Biochemist: The target is an HTH hxlR-type domain-containing protein from Pseudomonadota.

Target sequence: MLRENGEEDPEDCRALSEILGRIGDRWTILIVGALNGEPMRFNQIRRTMDGISQRMLTLTLRGLERDGLVTRTQYPTNPPSVEYALTARGRLLLVPLTALAQWAQEHRVEIELSRQIFDERSEVDVKTPVSFADHRFHRISHIGN

Starting binder: MSKEELEEIIENSSSPREAFEKLKKAYGGDFLKIMLIGLEHGIEDKLFRKAIFLFLKEVLLGN

This is the structural model for those sequences.
């Protein structure tokens, strides 16, 4: 929200930054994508996403609910059941998230190459000569070969 | 690509995985374009939406 004189409120910039930081997370993208298909229970979501911990899924869903992107509905069953669903605003988010995922896929190879070049430069800058111990023993040296 | 082509792929698919693979082949893997076509034409079929999710899984999890 702009201030009366049209200047940005620093709290508004911080709030936007927090939202953008949350939605750039891969688990956020995947959870939004999964819930776009249908409403789901917690363990249904977990089963579609190999490698997400229960803690990470809990934290991500809480953040999405707090931001109004997901609803959580508890049904009075025995035992009680909980379903998560996208809000209308959450569905709108899928467009930029899909674009981001596709951009990452299209540029993955070039980005990985850039990382390798960077890491090789950093490795060269900090490496010391290989110790003489490498010539006489089955010993791990910190390799520069 | 037309609405009819997208709908035909969805109608002839028996699972989200099948729909995903057909869409990937037909559109060169451009799932942003596929999703935007679906939105433009009001396509809300569950198989279609789950196919978009499978694209995201392939990109972010490799499966």
């Amino acid at each position: 929200m702009l201030r009366e004189n049209g200047e940005e409120d620093p709290e508004d910039c911080r709030a936007l930054s927090e939202i953008l930081g949350r939605i750039g997370d891969r688990w956020t993208i995947l959870i939004v994508g999964a819930l776009n298909g249908e409403p789901m229970r917690f363990n249904q979501i977990r089963r579609t996403m190999d490698g997400i911990s229960q803690r990470m899924l809990t934290l991500t869903l809480r953040g999405l609910e707090r931001d109004g992107l997901v609803t959580r509905t508890q049904y009075p069953t025995n035992p009680p059941s909980v379903e998560y669903a996208l809000t209308a605003r959450g569905r709108l988010l899928l467009v930029p998230l899909t674009a981001l995922a596709q951009w990452a896929q299209e540029h993955r190879v070039e980005i990985e190459l850039s990382r390798q070049i960077f890491d090789e430069r950093s490795e060269v800058d900090v490496k010391t000569p290989v110790s003489f111990a490498d010539h006489r023993f089955h010993r791990i040296s910190h390799i520069g070969n | 690509m037309s609405k009819e082509e997208l709908e035909e792929i969805i109608e002839n698919s028996s699972s989200p995985r099948e729909a995903f693979e057909k869409l990937k082949k037909a559109y060169g893997g451009d799932f942003l374009k596929i999703m935007l076509i679906g939105l433009e034409h009001g396509i809300e079929d569950k198989l279609f939406r789950k196919a978009i999710f499978l694209f995201l899984k392939e990109v972010l999890l490799g499966n």

Structural biologist: Every structure and outcome here is computed, with nothing measured in a lab.

Biochemist: The first design changes the binder's phenylalanine 31 to tyrosine. Its backbone hydrogen-bonds to target Gln102. What happens?

Structural biologist: The calculation disfavors it, so the starting binder remains the baseline. The backbone bond survives, while binder Arg49 loses touch with target Gly37, possibly reflecting a shift in docking.

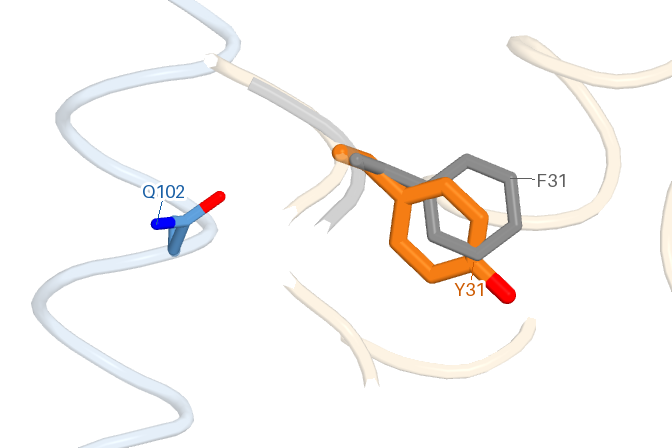
Phenylalanine 31 to tyrosine beside target Gln102, with the old side chain gray, the new one orange and the target blue. Dashes in these pictures mark polar contacts in a single prediction; the text counts only contacts that most of the models share.

Biochemist: What about phenylalanine 31 to isoleucine with phenylalanine 55 to glutamine? Phe55 rests against target Thr98 and Gln102.

Structural biologist: Binding is predicted to diminish sharply. Ile31 meets target Thr98 but loses the backbone bond, and Gln55 only grazes target Gln105. Either mutation could be responsible.

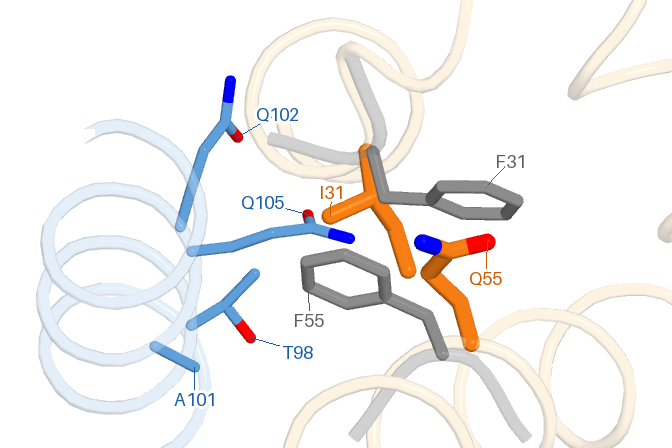
Phenylalanine 31 to isoleucine and phenylalanine 55 to glutamine, with target Thr98, Gln102 and Gln105.

Biochemist: Next come methionine 35 to glutamine and leucine 56 to phenylalanine. On the target, the methionine touches Leu94, Val95 and Thr98, and the leucine touches Ile29.

Structural biologist: The pair is favored and becomes the baseline. Gln35 hydrogen-bonds to target Thr98, while Phe56 reaches target Ile29, Gly33, Leu94, Leu97, Thr98 and Ala101. The larger ring probably fills a mostly nonpolar hollow between helices, though neither mutation is tested alone.

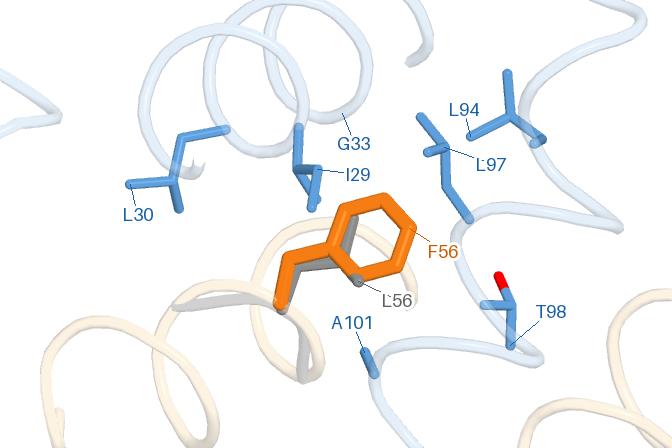
Leucine 56 to phenylalanine among target Ile29, Gly33, Leu94, Leu97, Thr98 and Ala101.

Biochemist: And valine 59 to glutamine? The valine sits against target Ala101 and Gln105.

Structural biologist: That is strongly disfavored. Gln59 keeps target Gln105 but loses Ala101, whose methyl group probably suits a compact, nonpolar neighbor.

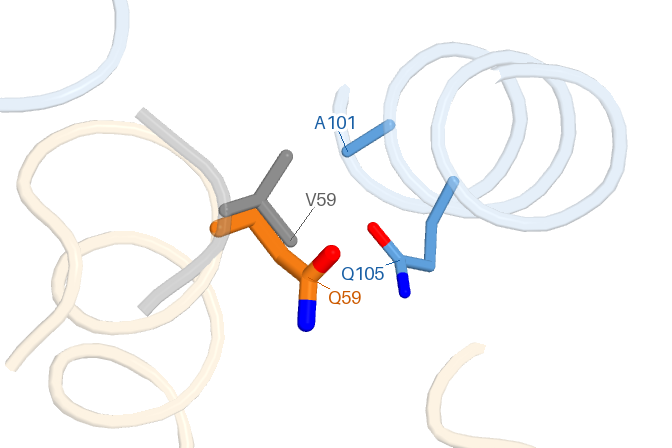
Valine 59 to glutamine, with target Ala101 and Gln105.

Biochemist: Binder Asp30, in a loop, hydrogen-bonds to target Gln102. What does aspartate 30 to asparagine do?

Structural biologist: The prediction hardly moves, so aspartate stays. Asparagine bonds to the same partner, suggesting the charge is dispensable.

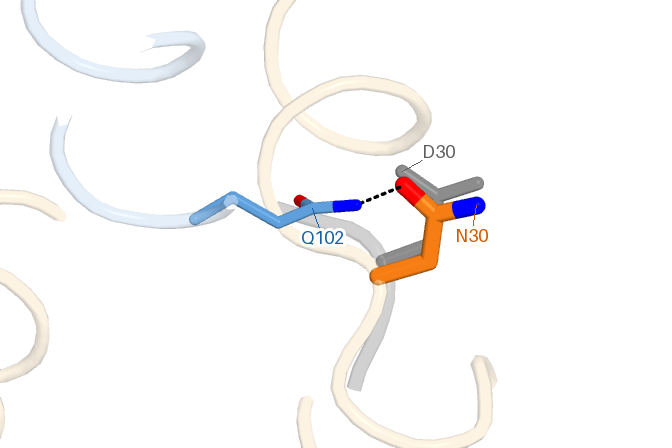
Aspartate 30 to asparagine, with target Gln102.

Biochemist: How about asparagine 63 to glutamine? In the baseline, this terminal residue has no lasting contact with the target.

Structural biologist: It is predicted to boost binding and is carried forward. Gln63 just brushes target Asp50, too little to explain the gain.

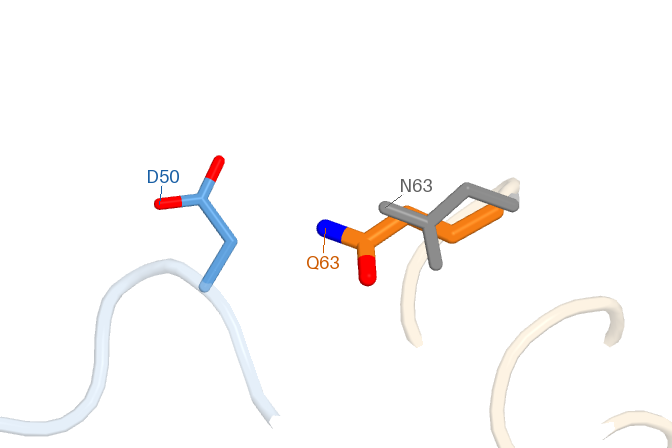
Asparagine 63 to glutamine, with target Asp50.

Biochemist: Then leucine 47 to methionine, in the binder's fourth helix but off the interface?

Structural biologist: The calculation is indifferent, and leucine stays. Methionine doesn't engage the target either.

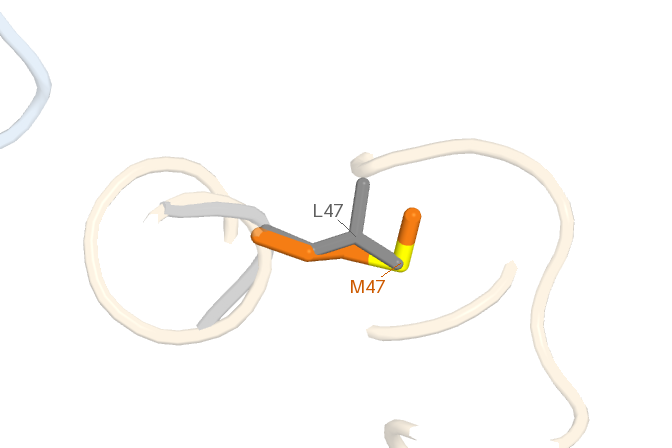
Leucine 47 to methionine, with no target residue nearby.

Biochemist: Further along that helix, Leu61 lies against target Trp27, Leu30 and Met49. What about leucine 61 to alanine?

Structural biologist: Predicted binding diminishes. Ala61 merely skims target Arg26, and binder Leu60 loses its contact with that arginine. A methyl group seems too small to cover the hydrophobic patch.

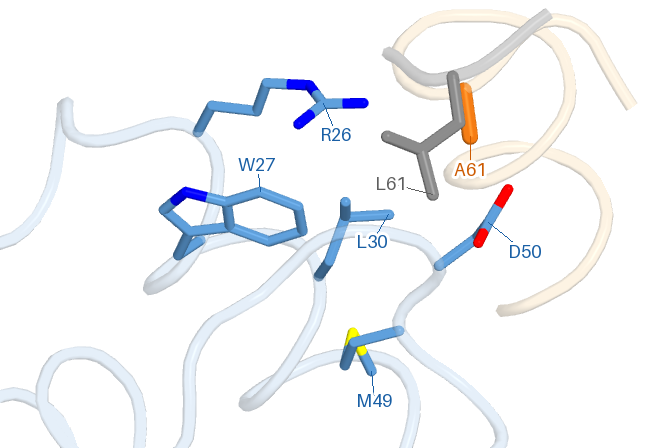
Leucine 61 to alanine, with target Arg26, Trp27, Leu30 and Met49.

Biochemist: And lysine 3 to alanine, in the first helix, clear of the target?

Structural biologist: The prediction is essentially unchanged, as is the baseline. Alanine also finds no partner.

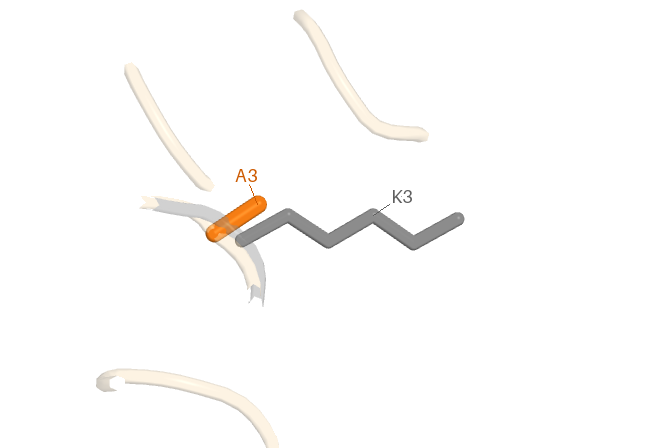
Lysine 3 to alanine, with no target residue nearby.

Biochemist: Another design pairs glutamine 35 to isoleucine with isoleucine 52 to valine. Gln35 hydrogen-bonds to target Thr98, and Ile52 lightly contacts target Leu94 and Thr98.

Structural biologist: The calculation disfavors the combination. Ile35 leans on target Leu94 and Thr98, while Val52 only grazes Leu94. Losing the hydrogen bond may matter, but so may shortening residue 52.

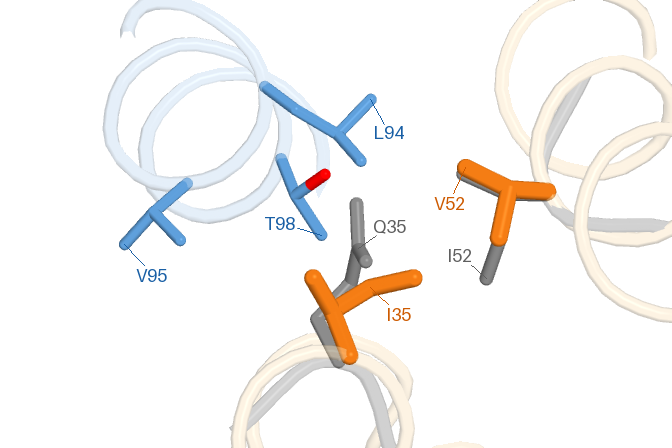
Glutamine 35 to isoleucine and isoleucine 52 to valine, with target Leu94, Val95 and Thr98.

Biochemist: What of aspartate 45 to serine, at a loop position without a regular target partner?

Structural biologist: It comes out about level and isn't kept. Serine stays out of the interface too.

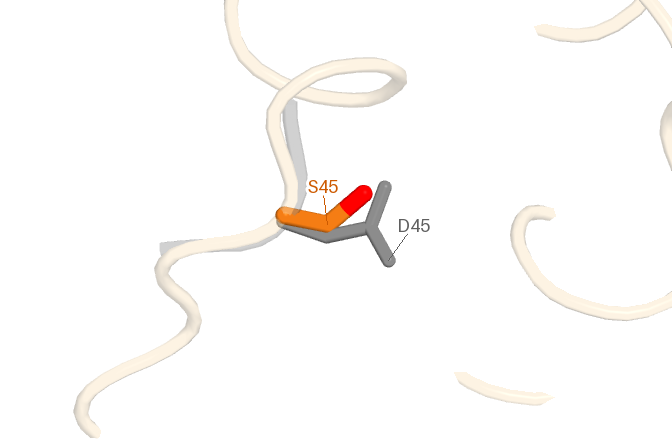
Aspartate 45 to serine, with no target residue nearby.

Biochemist: Now take leucine 32 to threonine with phenylalanine 56 to tyrosine. Leu32 touches target Ala99 and makes a backbone hydrogen bond to target Gln102; Phe56 occupies that hollow.

Structural biologist: Together they are predicted to diminish binding greatly. Thr32 adds a hydrogen bond to target Gln102, and Tyr56 bonds to target Thr98 and the Leu94 backbone, while binder Gln35 loses its bond to Thr98. Burying hydroxyls means stripping away water, a cost the new bonds may not repay. The two effects can't be separated.

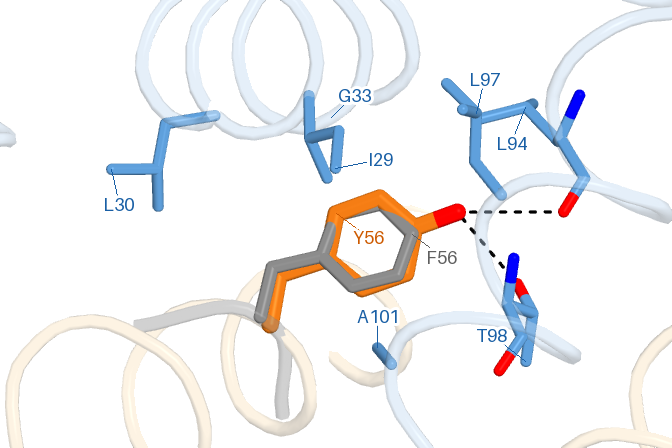
Phenylalanine 56 to tyrosine among target Ile29, Gly33, Leu94, Leu97 and Thr98.

Biochemist: How do lysine 57 to methionine and valine 59 to methionine fare together? Lys57 hydrogen-bonds to the backbone of target Thr48, and Val59 meets target Ala101 and Gln105.

Structural biologist: They are heavily disfavored. Met57 trades the hydrogen bond for contact with target Leu30. Met59 keeps valine's partners, but binder Phe53 loses target Met49 and binder Phe56 loses target Gly33. The missing bond, extra bulk at 59, or both could explain it.

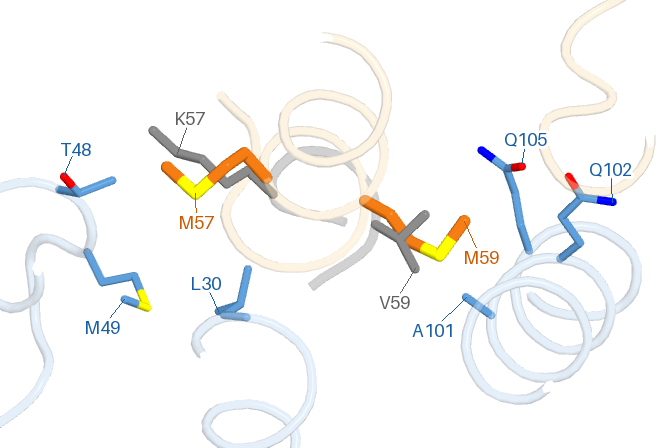
Lysine 57 to methionine and valine 59 to methionine, with target Leu30, Thr48, Ala101 and Gln105.

Biochemist: Binder Arg49 hydrogen-bonds to the backbone of target Asn36 and Gly37, close to the target's positively charged Arg91. What about arginine 49 to glutamine?

Structural biologist: Binding is expected to diminish. Gln49 removes the like-charge pairing and hydrogen-bonds to target Asn36, but the backbone bonds disappear. They apparently outweigh any repulsion.

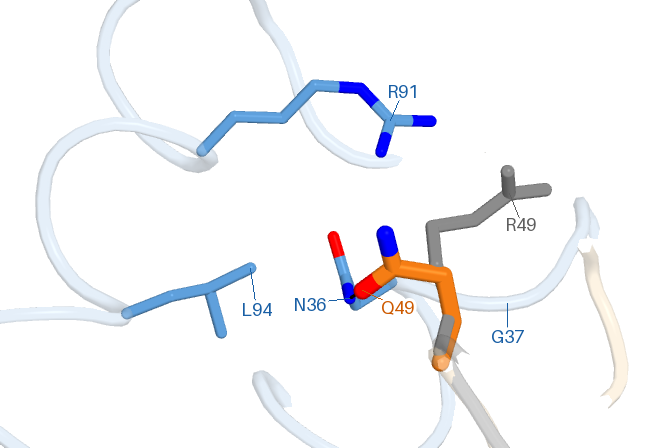
Arginine 49 to glutamine, with target Asn36, Gly37 and Arg91.

Biochemist: And phenylalanine 55 to leucine? The ring now covers target Thr98, Ala101 and Gln102.

Structural biologist: The calculation disfavors it by a wide margin. Leu55 makes only glancing contact with target Thr98 and Gln105. Hydrophobicity alone seems insufficient without the ring's reach and broad face.

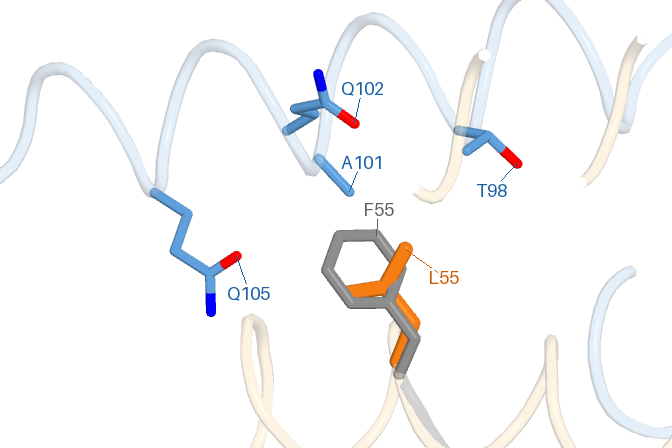
Phenylalanine 55 to leucine, with target Thr98, Ala101, Gln102 and Gln105.

Biochemist: Back in the first helix, away from the interface, what does asparagine 12 to threonine do?

Structural biologist: No appreciable change is predicted, so asparagine remains. Threonine likewise leaves the target alone.

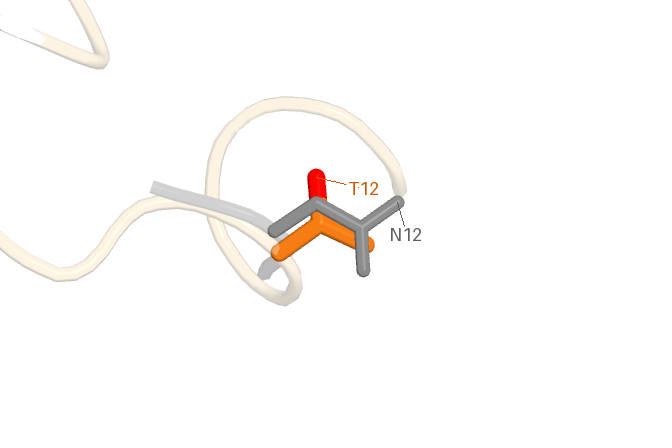
Asparagine 12 to threonine, with no target residue nearby.

Biochemist: Suppose phenylalanine 31 to tyrosine comes with arginine 49 to serine. The original residues bond to target Gln102 and to the backbone of target Asn36 and Gly37, respectively.

Structural biologist: Predicted binding diminishes steeply. Tyr31 keeps its backbone bond, but Ser49 merely rests against target Asn36, probably too short to replace arginine. Tyrosine alone is disfavored in the starting binder, so both may contribute.

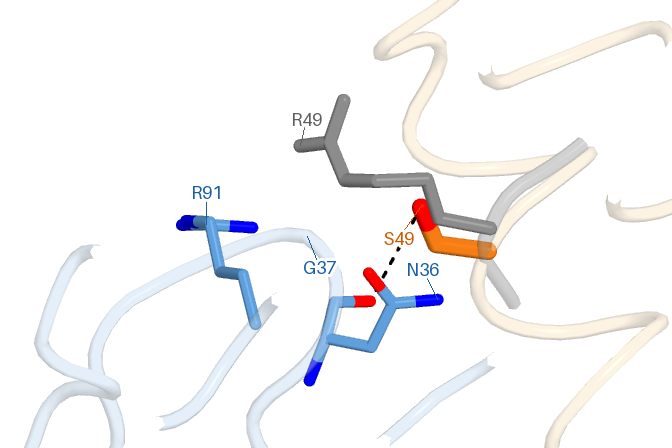
Arginine 49 to serine, with target Asn36, Gly37 and Arg91.

Biochemist: What about glycine 38 to alanine, in the third helix, with no consistent target contact?

Structural biologist: This mutation is favored and joins the baseline. Alanine adds no target contact, and binder Leu36 loses target Val95, so the contacts don't explain it. Alanine may stabilize the helix better than flexible glycine.

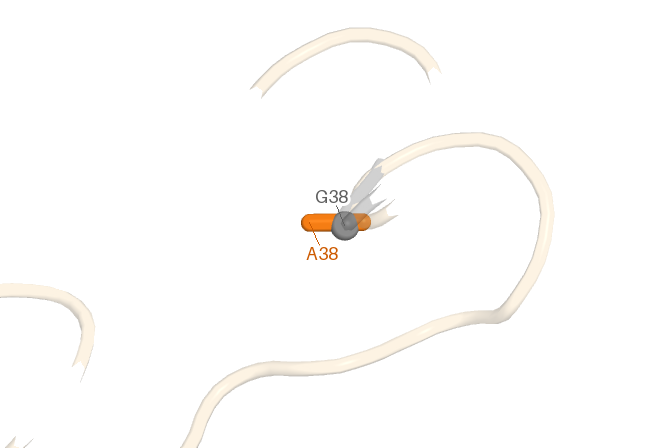
Glycine 38 to alanine, with no target residue nearby.

Biochemist: And glutamate 58 to glutamine? The glutamate just reaches target Gln105.

Structural biologist: The calculation has no real preference, so glutamate stays. Glutamine makes the same faint contact, suggesting charge matters little there.

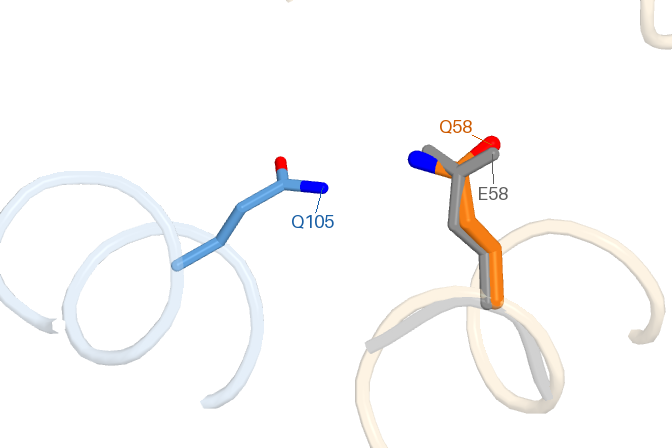
Glutamate 58 to glutamine, with target Gln105.

Biochemist: Which design comes out best overall?

Structural biologist: The one combining methionine 35 to glutamine, glycine 38 to alanine, leucine 56 to phenylalanine and asparagine 63 to glutamine. The calculation strongly favors it over the start, and its interface is predicted with confidence.

Final binder: MSKEELEEIIENSSSPREAFEKLKKAYGGDFLKIQLIALEHGIEDKLFRKAIFLFFKEVLLGQ

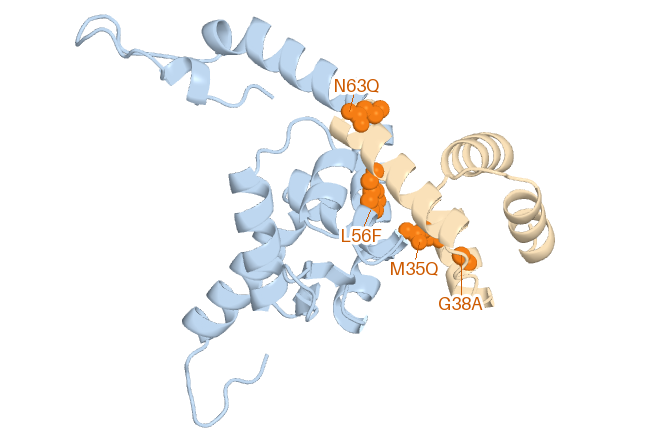
The final complex, with the target pale blue, the binder pale orange and side chains that differ from the start as orange spheres.

Biochemist: So what does this target want from a binder?

Structural biologist: The predictions favor a closely fitted hydrophobic face on the binder's fourth helix: phenylalanines at 55 and 56, compact valine at 59, and leucine at 61 against target Trp27, Leu30 and Met49. Binder Phe53 and Leu60 complete that face, though neither is varied, and the support for Phe56 comes from paired mutations.

Around it, they favor polar anchors: Arg49 reaching the target backbone and, less certainly, Gln35 at target Thr98 and Lys57 at target Thr48. Binder residues 30 to 32 hydrogen-bond to target Gln102, with either aspartate or asparagine serving at 30. Binder Lys46 and Lys50 form salt bridges with target Glu38, although their importance is untested. Ala38 and Gln63 in the binder are favored despite little or no contact.

The calculations argue against shrinking residues 49, 55 or 61, putting tyrosine at 31, or adding polar groups to the hydrophobic face, even where new hydrogen bonds appear.